Designing a nanobody against ribosomal protein uL23

The target is large ribosomal subunit protein uL23 from Alphaproteobacteria: MDATVDSYDSVLSPVITEKATMASQYNQVTFKVSINSSKPEIKKAVERIFGVQVIGINTIRVKGKLKKFKGKIGKTPAFKKAIVTLKEGDTIDITQNIQ

The starting nanobody, numbered sequentially along its chain: QVQLVESGGGPVEAGGSLRLSCAASGRTSGILVTAWFRQAPGKEREFLSVLLRSGKLLSIADSVKGRFTMSRDPAKITVYLQMNGLKPEDTAVYYCAASSTFYFGLEELIRNFSDWGQGTQVTVSS

All structures and binding outcomes here are computed predictions, with no experimental measurements behind them.

The first candidate, R27->Q/F102->M/G105->Y, appears highly detrimental to predicted binding. In the starting design, F102 in the nanobody's CDR3 loop forms a backbone hydrogen bond with target L12 and rests against target I49, while R27 and G105 make no lasting contact. The variant has no reliable pose, so it is unclear which change is responsible.

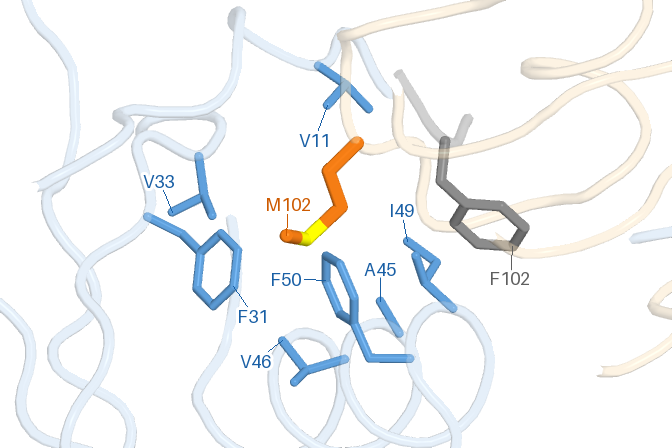
F102->M near target V11, A45 and I49, with the old side chain in gray, the new one in orange and target residues in blue. The close-ups each come from a single predicted structure, whose polar contacts are dashed; the discussion ignores those that don't recur across predictions.

Variant G30->T/L32->I/S54->G/S100->R behaves as a badly compromised binder in the prediction. Originally, L32 in CDR1 lies against the target's hydrophobic L12, P14, I49 and F50, and S54 in CDR2 hydrogen-bonds to the backbone of target R48 and I49. G30 and S100 only graze the surface. No dependable pose emerges, perhaps because two well-connected positions are disturbed together.

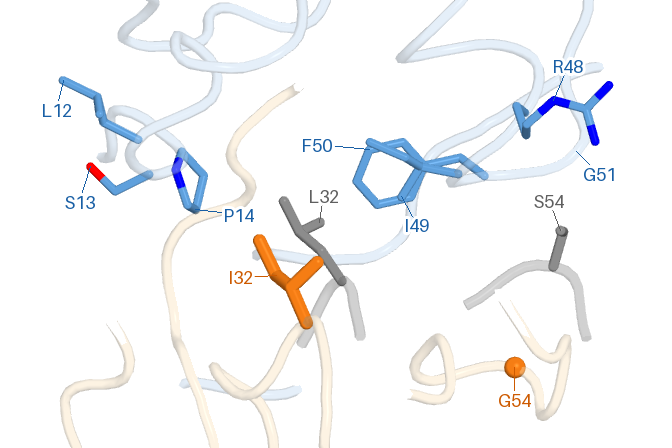
L32->I and S54->G beside target L12, P14, R48, I49 and F50.

For T28->V/Y103->F/G105->T, the prediction flags a large affinity loss. Of the original residues, only Y103 has a steady contact, with target V11, and phenylalanine keeps its ring. Yet the variant cannot be placed with confidence, which the old contacts do not explain.

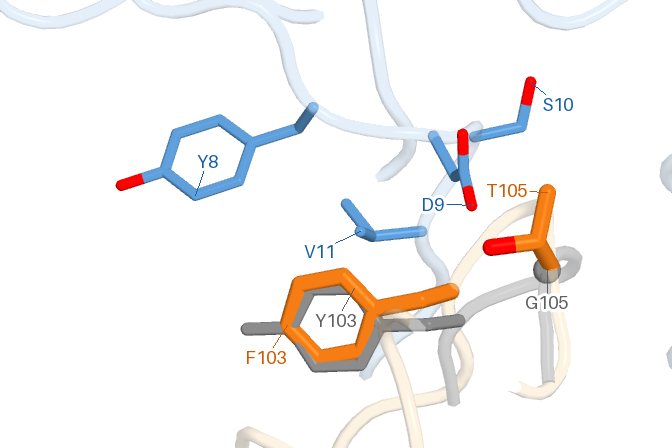
Y103->F and G105->T, overlaid on the earlier pose, near target D9, S10 and V11.

G30->L/K56->E/G105->D appears beneficial to predicted binding and becomes the best design so far. Where glycine only brushed target P14, L30 gives CDR1 a hydrophobic side chain that reaches target I16 and I94. In CDR2, a positive lysine near the equally positive target R48 gives way to a glutamate that forms a salt bridge with it. D105 makes no steady contact. Both new interactions plausibly help, though their effects cannot be separated.

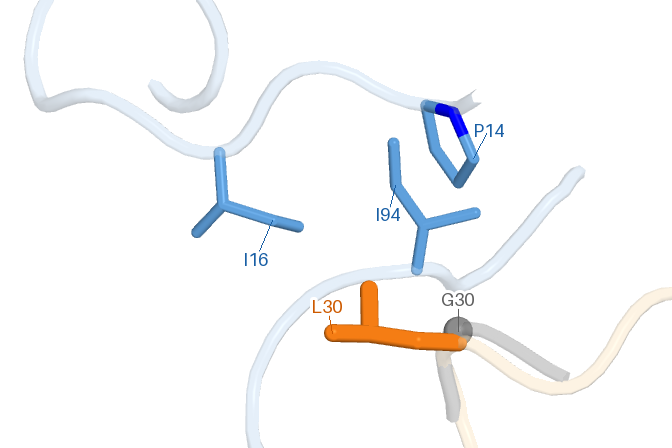
G30->L with target P14, I16 and I94.

Built on that design, variant R27->L/R53->K/E56->D/F104->K is predicted to be a much weaker binder. F104 lay across target S10, V11, E41 and A45, with a backbone hydrogen bond to S10. Lysine, charged and flexible, keeps none of this. K53 still meets target F50 but lacks the arginine's hydrogen bond to the backbone of target D93. D56 preserves the salt bridge, and L27 makes no steady contact. The pose also shifts, pulling the nanobody's S29 and L30 off target I94 and I16, respectively.

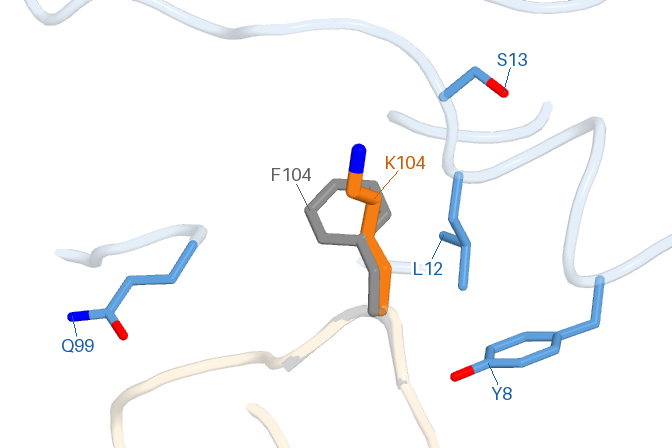
F104->K near target Y8, L12, S13 and Q99, with the old binder overlaid on the new pose.

The forecast for E56->R/S99->N/T101->I/F102->Y is little change in affinity, so the best design so far stays. I101 and Y102 keep their predecessors' contacts with target V11, L12 and I49, and N99 stays out of the interface. R56 trades the salt bridge for packing against target R48, despite their like charges. Either that bridge is dispensable or something here offsets its loss.

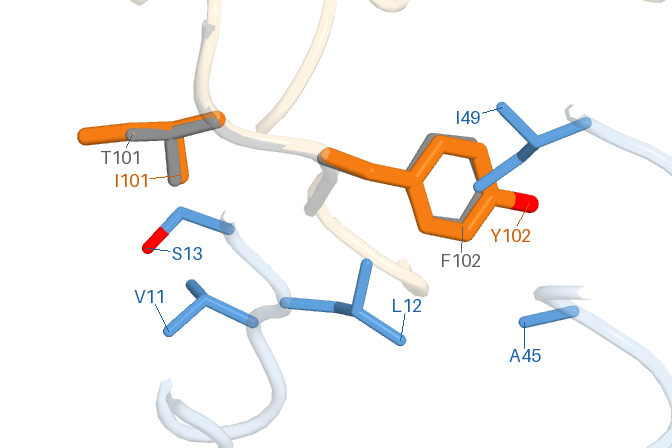
F102->Y and T101->I beside target V11, L12 and I49.

S29->H/E56->Q/F102->L looks very damaging to predicted binding. The small S29 sat against target I94 and hydrogen-bonded to its backbone, whereas the bulkier histidine lies against target Q96 and N97. Neutral Q56 loses the salt bridge, and L102 retains the phenylalanine's contacts. Since the previous candidate gave up the same bridge without a net cost, losing the hold on I94 is a plausible contributor.

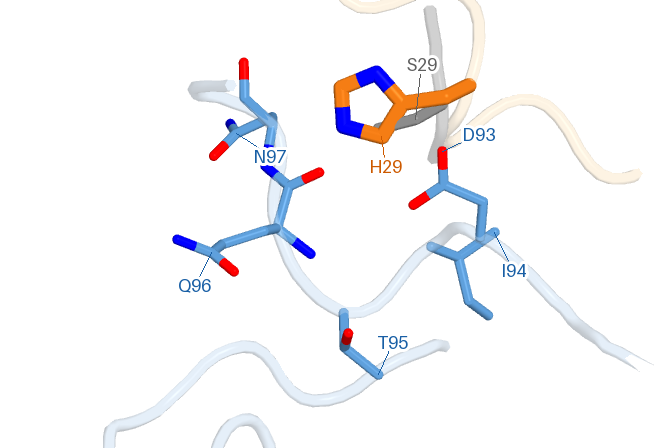
S29->H near target I94, Q96 and N97.

Variant R53->S/S100->T/F104->W is modelled as a far poorer binder. Serine is much shorter than arginine, and position 53 gives up target F50 and D93 for contacts with I49. W104 still touches target S10 and A45 but loses V11, E41 and the backbone hydrogen bond, suggesting that the larger ring fits poorly. T100 remains peripheral. The nanobody's S29 picks up a hydrogen bond to the D93 backbone, apparently too little to compensate.

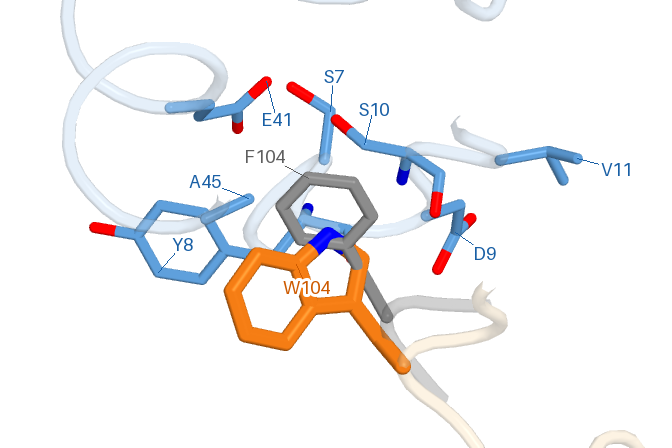
F104->W with target S10, V11, E41 and A45.

R27->L/R53->P/S54->A/F102->L points to a steep drop in predicted affinity, and no reliable pose is found. R53 and S54 supplied CDR2's hydrogen bonds to the target backbone. Proline and alanine have no side-chain donors, and proline also constrains the loop, which may unseat it. The changes at peripheral R27 and at F102, next to target I49, could also contribute.

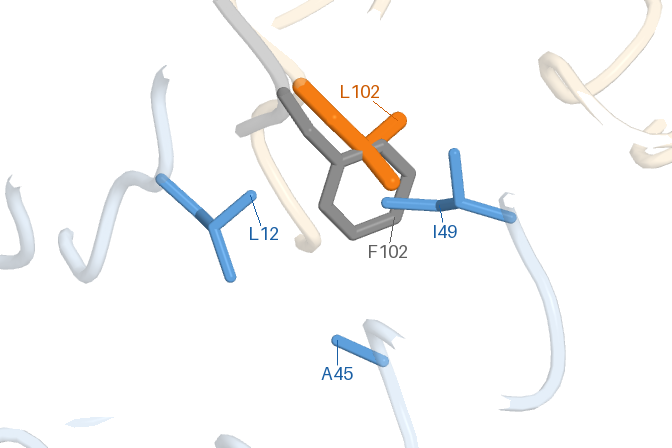
F102->L, overlaid on the earlier pose, near target L12, A45 and I49.

R53->H/S54->W/Y103->M/F104->I appears strongly detrimental to computed binding. It puts bulky rings where CDR2 meets the target backbone around I49, and removes the two CDR3 rings that lay on target V11. The prediction settles on no convincing complex, possibly because both patches are altered at once.

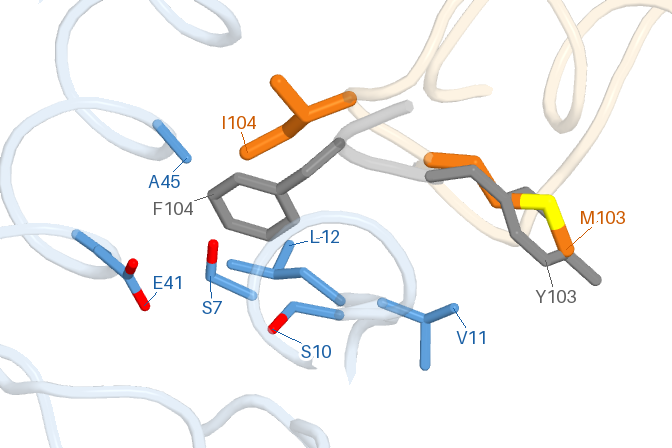
F104->I and Y103->M, overlaid on the earlier pose, near target S10, V11, E41 and A45.

Variant R27->K/Y103->L/F104->L behaves as a weaker binder in the prediction. L103 still touches target V11, and L104 keeps the backbone hydrogen bond and packing with target S10. However, L104 no longer reaches target V11, E41 or A45, and the nanobody's T101 also slips off V11. K27 loses only a glancing contact. Leucine is hydrophobic, but seems unable to cover the surface that phenylalanine's flat ring did.

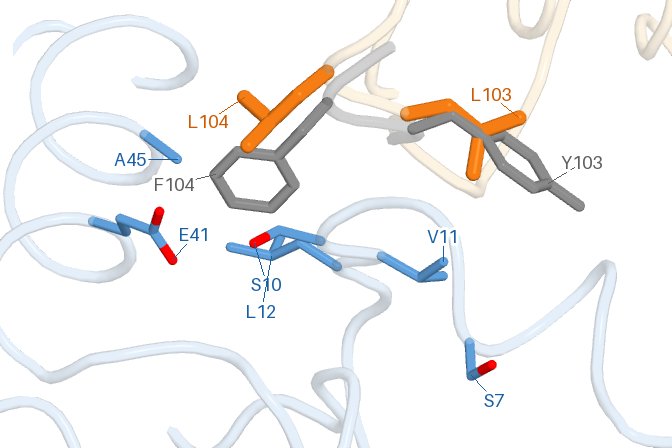
F104->L and Y103->L with target S10, V11, E41 and A45.

With L58->E/S99->N/T101->I/Y103->H, the prediction signals an affinity gain, and this becomes the best design so far. Leucine hardly met target R48, but E58 joins E56 in forming a salt bridge with it. H103 keeps the contact with target V11 and adds a hydrogen bond to D9, an acidic residue suited to histidine's polar ring. The backbones of the nanobody's F104 and D105 now hydrogen-bond to D9 too. N99 and I101 add no contacts and appeared earlier in a neutral candidate, so E58 and H103 are the likelier contributors, though neither is tested alone.

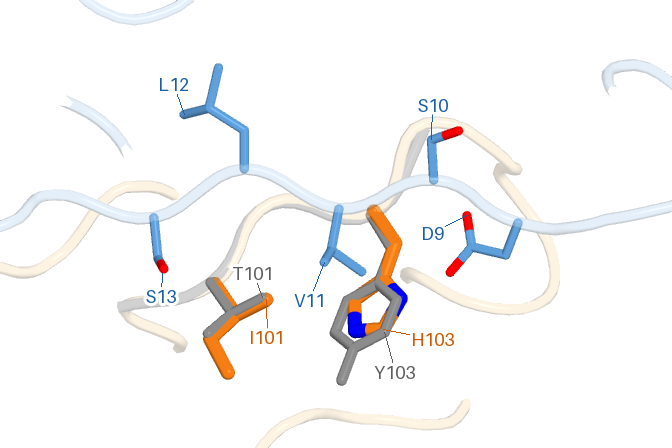
Y103->H and T101->I beside target D9, S10 and V11.

Applied to this new design, L52->D/R53->N/E56->W/F104->W looks severely harmful to predicted binding, and no trustworthy pose results. L52 lay against target R48 and I49, and aspartate would put a charge beside that hydrophobic isoleucine. The candidate also replaces the long R53, removes one acidic partner of R48 and enlarges the ring at 104. Any of these could matter.

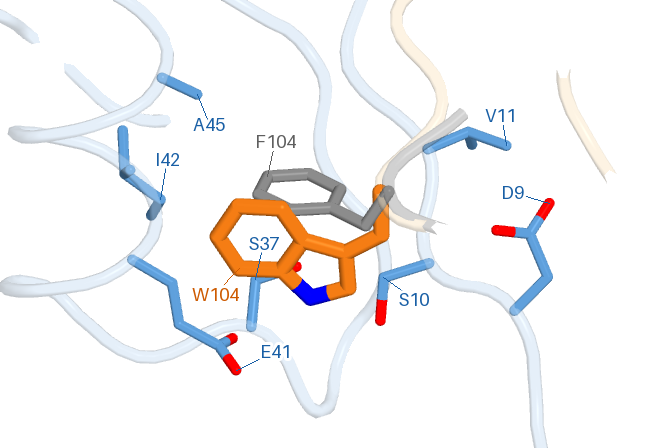
F104->W, overlaid on the earlier pose, near target S10, V11, E41 and A45.

Variant G26->P/S29->D/L52->T/E58->D is expected to bind far more weakly. Much of the interface survives: D58 keeps the salt bridge, T52 retains leucine's contacts and adds a hydrogen bond to the target R48 backbone, and CDR3 gains some packing. The clear casualty is position 29, where aspartate leaves target I94 and only skims T95, Q96 and N97. Repulsion from nearby target D93 may be involved, or P26 may reshape CDR1 without contacting the target itself.

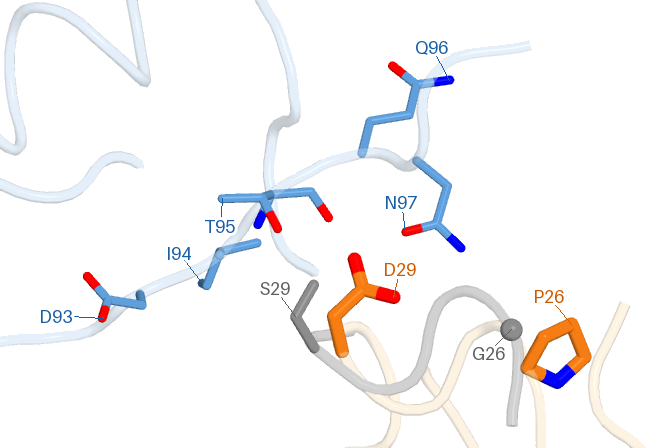
S29->D and G26->P near target D93, I94, T95 and Q96.

L32->K/L57->G/E108->Q raises the prospect of a major loss in predicted affinity. Glutamine removes the charge that E108 held close to the like-charged target D9, and L57 was only marginally in contact. But lysine brings a charge to where L32 nestled among target P14, I49 and F50. That mismatch is a reasonable suspect, although there is no reliable pose to check it against.

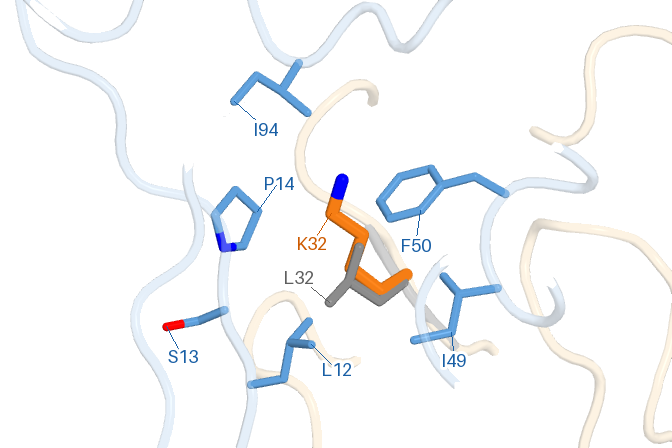
L32->K, overlaid on the earlier pose, near target P14, I49 and F50.

S29->K/L32->Q/L52->I appears very unfavorable for predicted binding. K29 gains a salt bridge with target D93 but loses the hydrogen bond to the I94 backbone. Q32 hydrogen-bonds to the target L12 backbone while giving up P14 and F50. I52 loses target I49, and the nanobody's S54 comes off F50. The new polar bonds seem a poor trade for this hydrophobic packing.

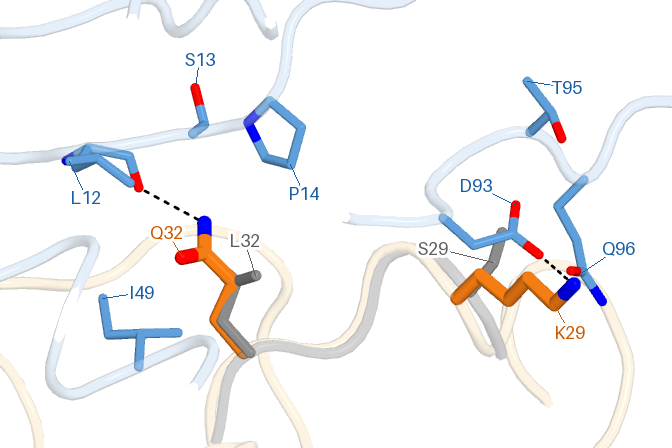
S29->K and L32->Q with target L12, P14, I49 and D93.

The best design overall carries G30->L/K56->E/G105->D and L58->E/S99->N/T101->I/Y103->H. It has a confidently modelled interface and is predicted to bind far better than the start.

Its sequence is: QVQLVESGGGPVEAGGSLRLSCAASGRTSLILVTAWFRQAPGKEREFLSVLLRSGELESIADSVKGRFTMSRDPAKITVYLQMNGLKPEDTAVYYCAANSIFHFDLEELIRNFSDWGQGTQVTVSS

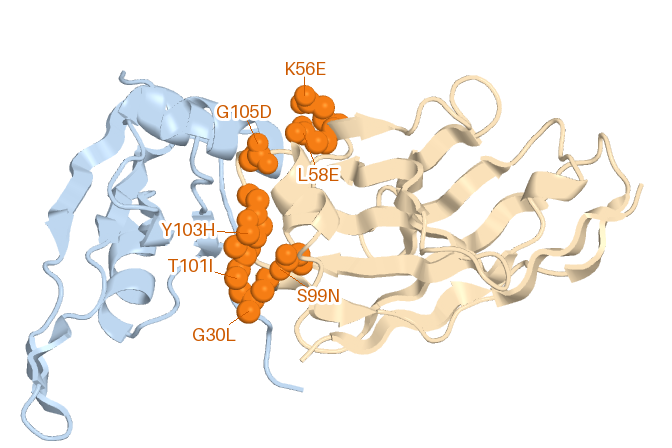
The final complex, with the target in pale blue, the nanobody in pale orange and side chains that differ from the start as orange spheres.

For this target, the predictions favor hydrophobic cover with well-placed hydrogen bonds around it, though every candidate combines changes, so single-position preferences are inferences. In CDR1, they favor leucines at 30 and 32 over target P14, I16, I49, F50 and I94, with a small serine at 29 bonding to the I94 backbone. In CDR2, they favor L52 against target I49, R53 and S54 bonding to the target backbone, and glutamates at 56 and 58 facing target R48, although the charge at 56 seems negotiable.

In CDR3, the predictions favor phenylalanine or tyrosine at 102 beside target L12 and I49, histidine at 103 for target D9, and phenylalanine at 104 across target S10, V11, E41 and A45. They argue against polar or charged side chains at 32, and for leaving S29, R53, S54 and F104 alone, since every candidate that replaces one of them is predicted to bind less well, even when it gains a new bond.